# Review of a nanobody designed against a WGR domain-containing protein

Target, a WGR domain-containing protein: MSGFWNYRVIYCEGKDNESALYQIHEVEYNINGKVTNWSETGAAPFGHTIEELQADSDRLKSAFEKPVLKVVRKQRGYELVEVETGEEAYAEPPTALKG

Starting nanobody (VHH): EVQLLESGGGLVQPGGSLRLSCAASGRTSSISTMGWFRQAPGKGREFVATISRSGEFIYYGDSVKGRFTISRDNSKNTAYLQMNSLRAEDTAVYYCAAAEGIIADLEDEEGYNYWGQGTQVTVSS

Folding the sequences together gives this model.
Amino acid sequence: MSGFWNYRVIYCEGKDNESALYQIHEVEYNINGKVTNWSETGAAPFGHTIEELQADSDRLKSAFEKPVLKVVRKQRGYELVEVETGEEAYAEPPTALKG
Amino acid sequence: EVQLLESGGGLVQPGGSLRLSCAASGRTSSISTMGWFRQAPGKGREFVATISRSGEFIYYGDSVKGRFTISRDNSKNTAYLQMNSLRAEDTAVYYCAAAEGIIADLEDEEGYNYWGQGTQVTVSS
């Protein structure tokens, strides 16, 4: 089982004359709810039908229901942490993956 | 689909330099992270370096930090590894790897979606 994913808001501090910004990114998790990877650029809603596009747009909006994240550097890579608490990002695995 | 092709390997004396290239072709817009692993004779594959599309996320393995520099040219879909102050222990097959996102554990081979065939680097007097 490869895990699951959701949309999360990621805060990116500015660098090299670029302003800081917030974007919604795809974030992937293993079966224990720990982040494994995320999209580098912001997501746009997508669908093969108008109904799928609308559903994806609603899914994007759900990112605002969860804490804003930021990237921090670790010894072996990177970690997404909550901006306000500093705690590692986590997502509750879907019931189908908890077995 | 993405294909990765390494070039620039060869034989070099200790203390010398080489520059490896990894050209990506195919659906290259899906690539975010590009990097290098290496495998020396009788050893497992070792992480060398990675760079994100923006250049914001760069990371080096401890054994090469300060001697190797990773870069990329997005207009050519190509990543480069400048290898300076080469040592005998740098002898290995060097593999280009790529991923569609930013990987939390950059040294985990399973996080990379695409792999090249490898190019041999031999450091010998």

The site comprised the target's strand residues T36, W38 and Y78, with loop residues E40 and Q75 to R76 and G77. The nanobody's CDR3 made backbone hydrogen bonds to T36, W38, R76 and Y78, while its D105 and E107 formed salt bridges with R76. In CDR1, S32 hydrogen-bonded to target E40, and in CDR2, Y59 rested against target Q75 and R76.

All structures and binding outcomes here were computed, and none came from an experiment. Numbering is sequential along each chain. Mutations were always in the binder, and each variant was compared with the best design so far, called the reference.

## 1. R53->T and D105->N

R53 in CDR2 grazed target E40, and D105 in CDR3 formed a salt bridge with target R76. The variant was predicted to bind more weakly. T53 still grazed E40, while neutral N105 only brushed R76. The lost charge pair may explain this, though the mutations were not separated.

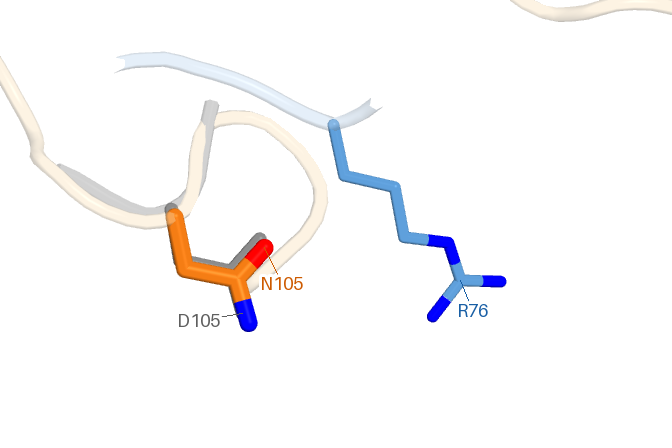
D105->N beside target R76, with the old side chain gray, the new one orange and target residues blue. Each close-up shows one of several predicted models, with close polar atoms joined by dashes; the discussion ignores those that don't recur across predictions.

## 2. I58->Y and D105->W

I58 in CDR2 had no stable target contact, while D105 paired with target R76. Predicted affinity fell sharply. The variant could not be placed with confidence, leaving no contacts to show which aromatic ring was responsible.

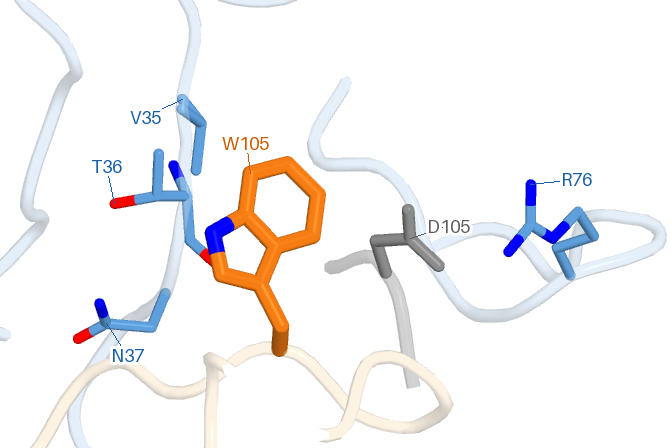
D105->W overlaid on the earlier pose, near target V35, T36, N37 and R76.

## 3. S52->N and F57->M

In CDR2, S52 made no lasting contact and F57 brushed target Y78. The pair was predicted to be neutral. Both replacements behaved like their predecessors, suggesting little depended on them in this pose. Binder E110 gained contact with target N30, while binder S32 lost its hydrogen bond to E40.

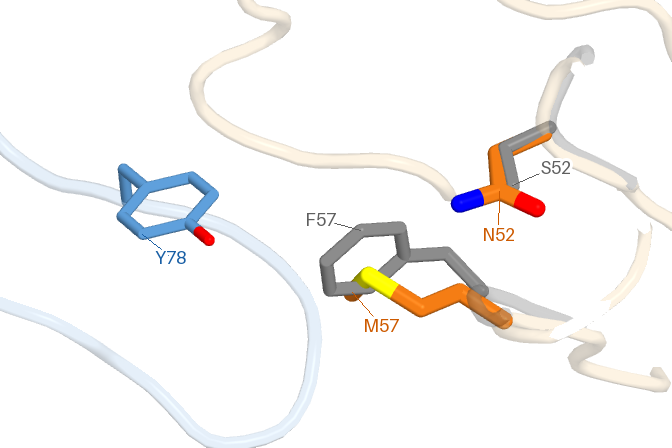
F57->M and S52->N with target Y78, the old binder overlaid on the new pose.

## 4. A104->H

A104 in CDR3 lay against target T36 and made backbone hydrogen bonds with T36 and Y78. Histidine was predicted to be deleterious. It kept those interactions, reached target E79 and hydrogen-bonded to the Y78 backbone. However, binder E100 now sat near target E28, and repulsion between these acids may have outweighed the gains.

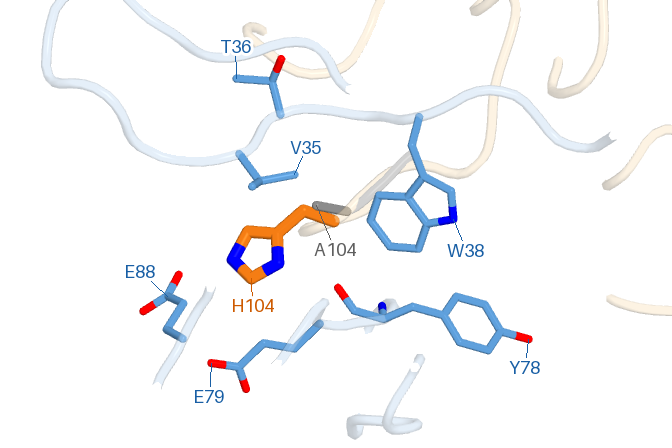
A104->H among target V35, T36, W38, Y78, E79 and E88.

## 5. I102->L

I102 in CDR3 shared a backbone hydrogen bond with target W38 and nestled against W38, E40 and Y78. With leucine, predicted affinity fell. Only the Y78 contact disappeared. Since the two residues are isomers, side-chain shape probably mattered as well as hydrophobicity.

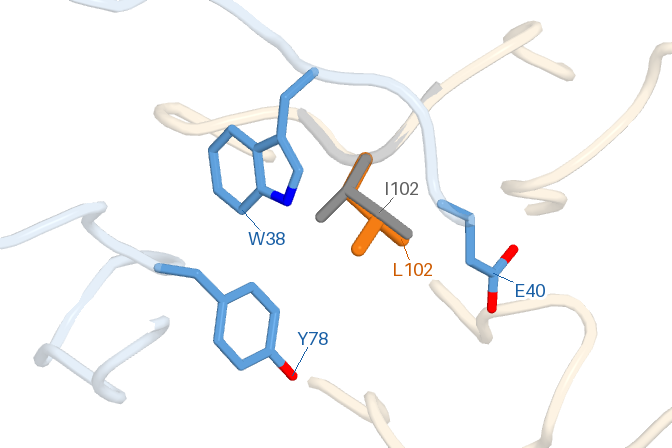
I102->L with target W38, E40 and Y78.

## 6. F57->E and D105->Q

F57 lightly touched target Y78, and D105 paired with target R76. Predicted affinity was essentially unchanged. E57 formed a salt bridge with target R73 and both touched and hydrogen-bonded to Y78. Binder Y60 and E110 gained contacts too. Meanwhile Q105 disengaged, and CDR3 lost backbone bonds to Y78 and R76, so gains and losses plausibly cancelled.

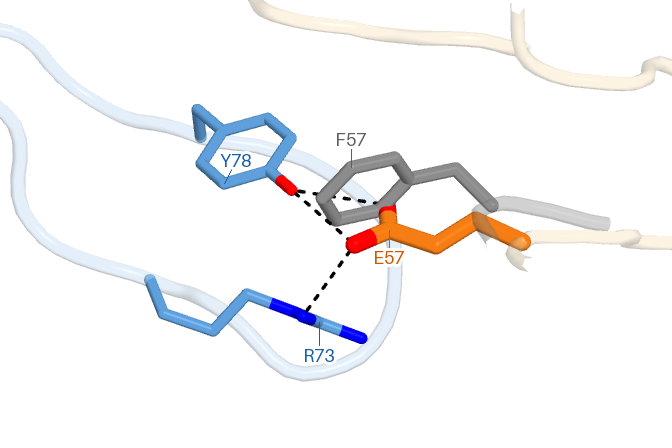
F57->E with target R73 and Y78, the old binder overlaid on the new pose.

## 7. S32->N and E56->H

S32 hydrogen-bonded to target E40, and E56 in CDR2 just reached target K15. This variant was far inferior by the score. No reliable pose emerged, so the cause remained unclear. Variant 3 had lost the S32 bond without a net penalty, suggesting that this bond alone was not the explanation.

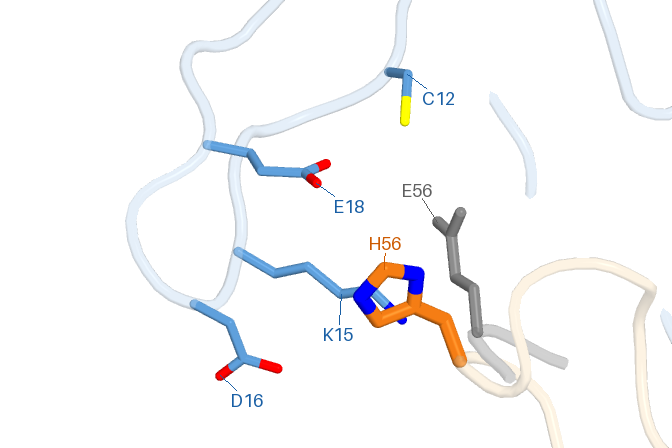
E56->H overlaid on the earlier pose, near target C12, K15, D16 and E18.

## 8. I103->V and D105->Q

I103 in CDR3 skimmed target T36, N37 and Y78, while D105 held its salt bridge to R76. Together the mutations were predicted to be deleterious. V103 kept the faint contacts, and Q105 only grazed R76 and Y78. The pose shifted, costing binder Y59 its contact with R76 and L106 its backbone bond there. A looser hold on that target loop was the likely cause.

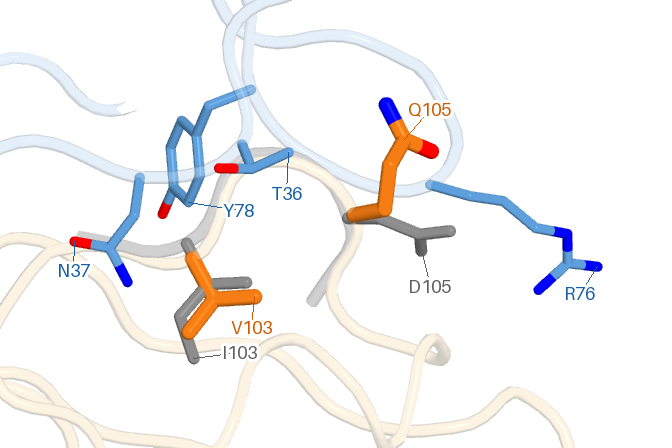
I103->V and D105->Q with target T36, N37, R76 and Y78.

## 9. G55->M and L106->V

G55 in CDR2 had no regular partner. L106 in CDR3 touched target G77 and shared a backbone hydrogen bond with R76. The variant was predicted to bind much more tightly and became the reference.

V106 kept those interactions and added target Y78, while binder Y59 gained contact with R73 and G77. The shorter valine may have let both binder loops settle closer. M55 found no steady partner, but replacing glycine can restrict a loop's shape, so neither mutation could take sole credit.

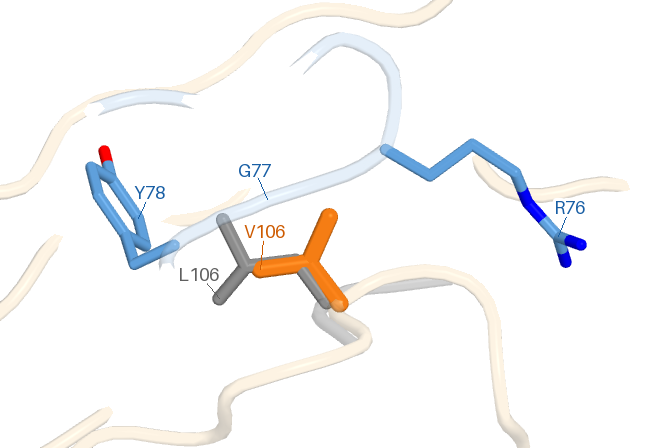
L106->V with target R76, G77 and Y78.

## 10. I102->T

In the new reference, I102 lay against target W38 and E40, retaining its backbone bond to W38. Threonine was predicted to be strongly deleterious. It kept that bond but traded E40 contact for Y78. The pose moved, and binder S52, R53 and S54 lost the hydrogen bonds to E40 that they made in the reference. A smaller, polar residue apparently could not keep this region seated.

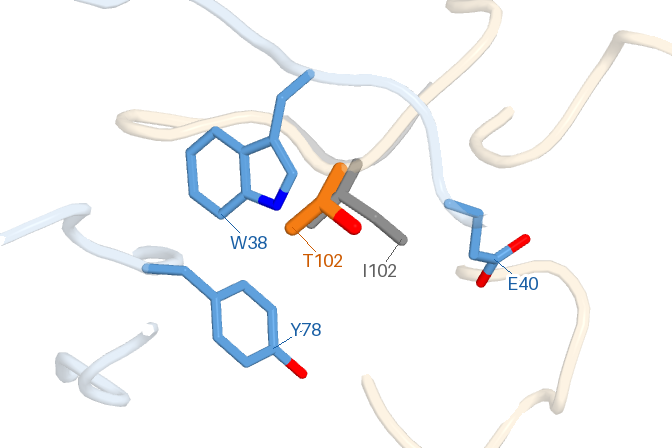
I102->T with target W38, E40 and Y78.

## 11. G111->R

G111 in CDR3 made no consistent contact. With arginine, predicted affinity rose, and the mutation was carried forward. R111 lay against target T36 without forming a salt bridge, suggesting that the benefit came from covering surface that glycine could not reach.

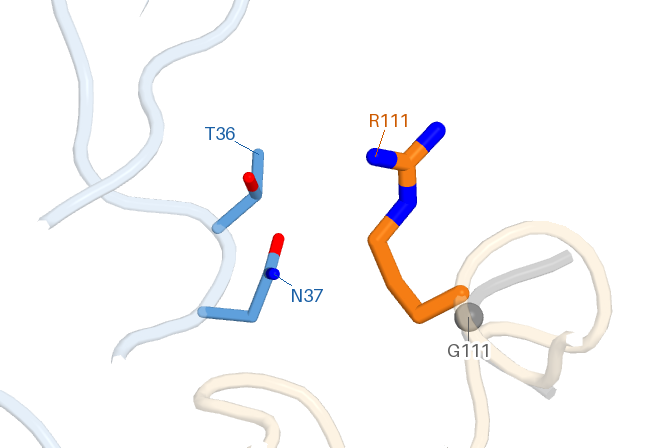
G111->R beside target T36 and N37.

## 12. G101->M and E107->G

In CDR3, G101 scarcely reached target W38, while E107 lay against R76 and formed a salt bridge with it. The variant was superior by the score and became the reference.

M101 spread across target E26, E28, N37, W38 and S39, a broad patch suited to a long, flexible side chain. G107 lost touch with the target, while binder Y59 gained a hydrogen bond to the G77 backbone. The new packing probably outweighed the lost salt bridge, although neither mutation was tried alone.

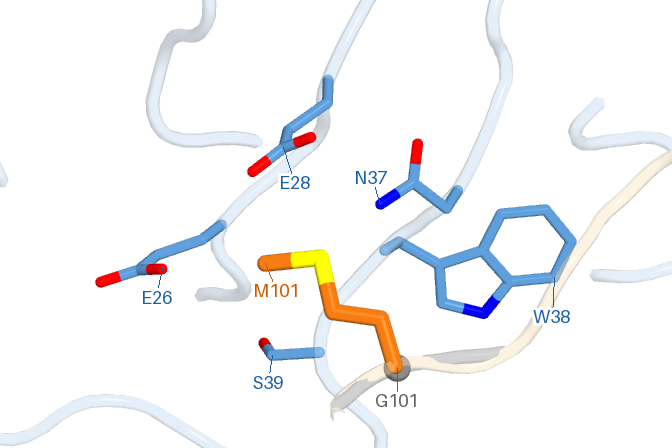
G101->M with target E26, E28, N37, W38 and S39.

## 13. D105->Q and R111->I

D105 still paired with target R76, and R111 rested on T36. The combination was predicted to be neutral. Q105 only brushed T36, R76 and Y78, while I111 touched N37 instead of T36. Neither charge appeared essential in this background.

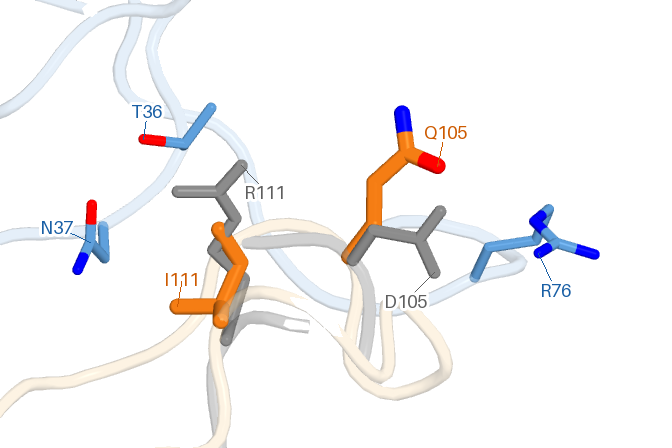
R111->I and D105->Q with target T36, N37 and R76.

## 14. I102->D

I102 remained against target W38 and E40. With aspartate, the design was predicted to bind far more weakly. D102 kept the same partners, but the reference's hydrogen bonds from binder S52, R53 and S54 to E40 were lost, despite a new R53 salt bridge to it. Placing an acid beside E40, where a hydrophobic residue had fitted, probably disrupted the arrangement.

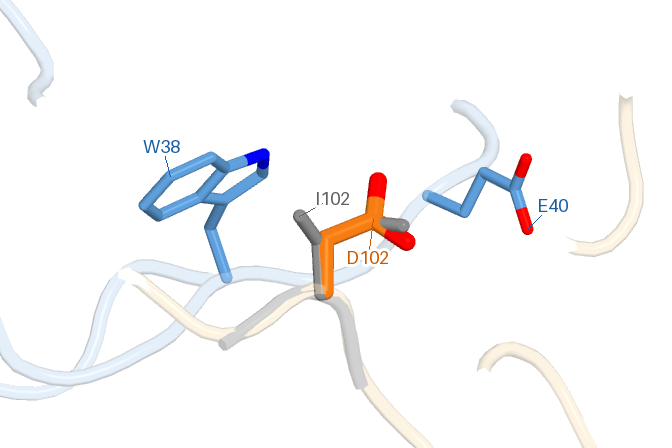
I102->D with target W38 and E40.

## 15. R111->Y

R111 lay against target T36. Tyrosine left predicted affinity about level. It kept T36 and also reached target M1, consistent with this position rewarding bulk more than a particular charge.

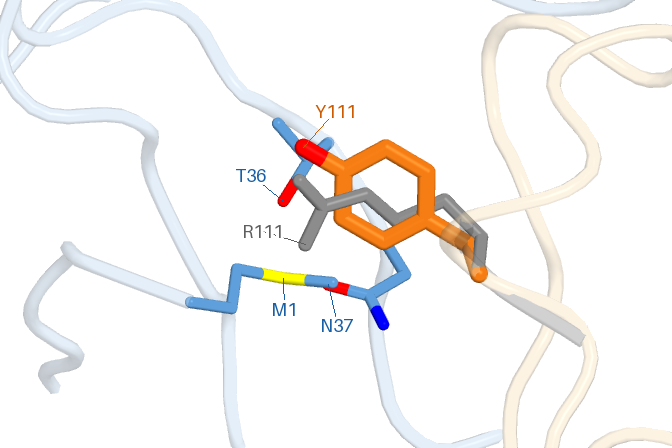
R111->Y with target M1, T36 and N37.

## 16. Y59->L and D105->Y

Y59 contacted target R73 and R76 through Y78, and hydrogen-bonded to the backbone of K74, Q75 and G77. D105 paired with R76. The variant was roughly equal by the score. L59 touched only G77 and Y78, while Y105 lay against R76. An aromatic ring against arginine may have offered some compensation, but the contacts did not explain why so many losses were tolerated.

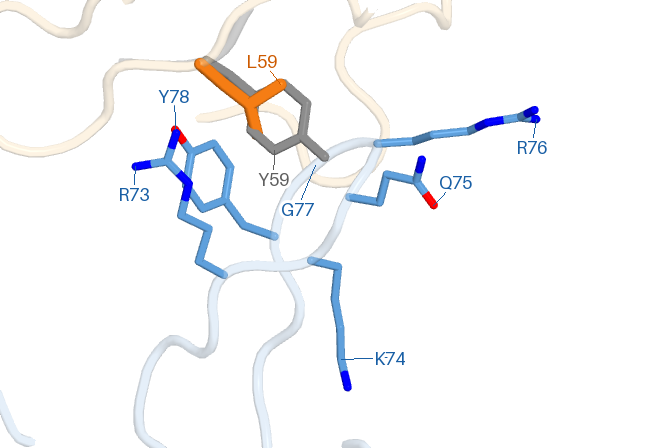
Y59->L beside target R73, K74, Q75, R76, G77 and Y78.

## 17. S54->R and F57->S

S54 hydrogen-bonded to target E40 through both backbone and side chain, and F57 rested on target V71 and Y78. Predicted affinity fell. R54 kept the backbone bond and touched E40 and T41, but formed no salt bridge. S57 retained only Y78. Losing the serine's hydrogen bond, the ring's hydrophobic contact, or both could account for the decline.

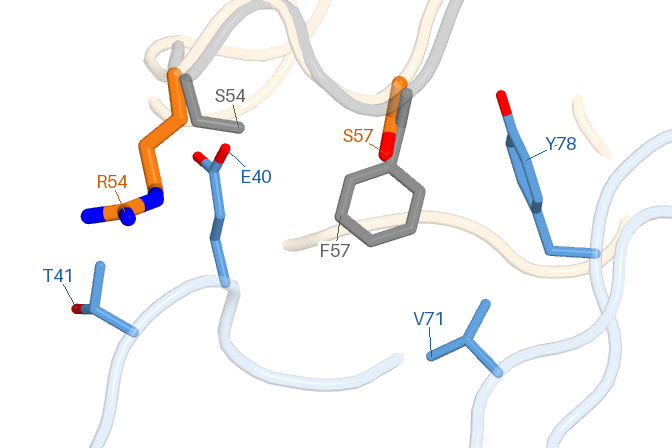
S54->R and F57->S with target E40, T41, V71 and Y78.

## The final design

Variant 12 was the best overall, carrying G55->M, G101->M, L106->V, E107->G and G111->R. Its interface was modelled with confidence, and it was predicted to bind much more tightly than the starting nanobody.

Final sequence: EVQLLESGGGLVQPGGSLRLSCAASGRTSSISTMGWFRQAPGKGREFVATISRSMEFIYYGDSVKGRFTISRDNSKNTAYLQMNSLRAEDTAVYYCAAAEMIIADVGDEERYNYWGQGTQVTVSS

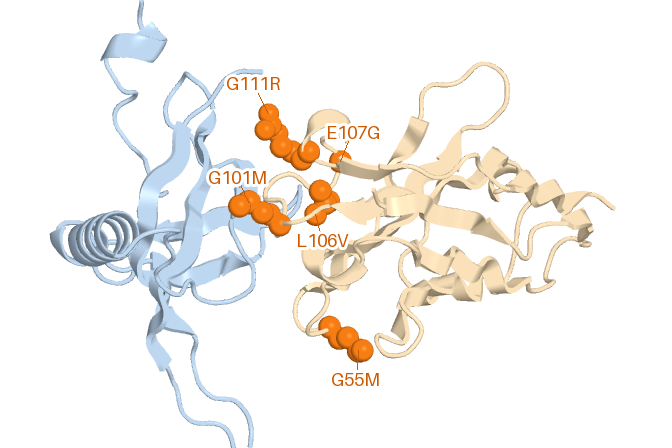
The final complex, with the target pale blue, the binder pale orange and side chains that differ from the start as orange spheres.

## What the predictions favored

The favored interface rested on backbone hydrogen bonds from binder I102, A104 and V106 to target W38, T36, Y78 and R76. Isoleucine at 102 outperformed leucine and, by a wide margin, threonine and aspartate. Alanine suited 104 better than histidine. A sizeable side chain at 111 helped, with arginine and tyrosine comparable. Flexible methionine at 101 and compact valine at 106 were also favored, though each arrived with another mutation.

Target E40 was held by hydrogen bonds from binder S32 and the S52 to S54 segment. Binder E56 paired with target K15, while F57 and Y59 covered the surface around V71, R73 and Y78. The salt bridges to R76 appeared dispensable in later backgrounds.

The predictions argued most clearly against small polar or acidic residues at 102. They also disfavored the paired aromatics at 58 and 105, S32->N with E56->H, and mutations that disturbed the hydrogen bonds around target E40 in the improved designs.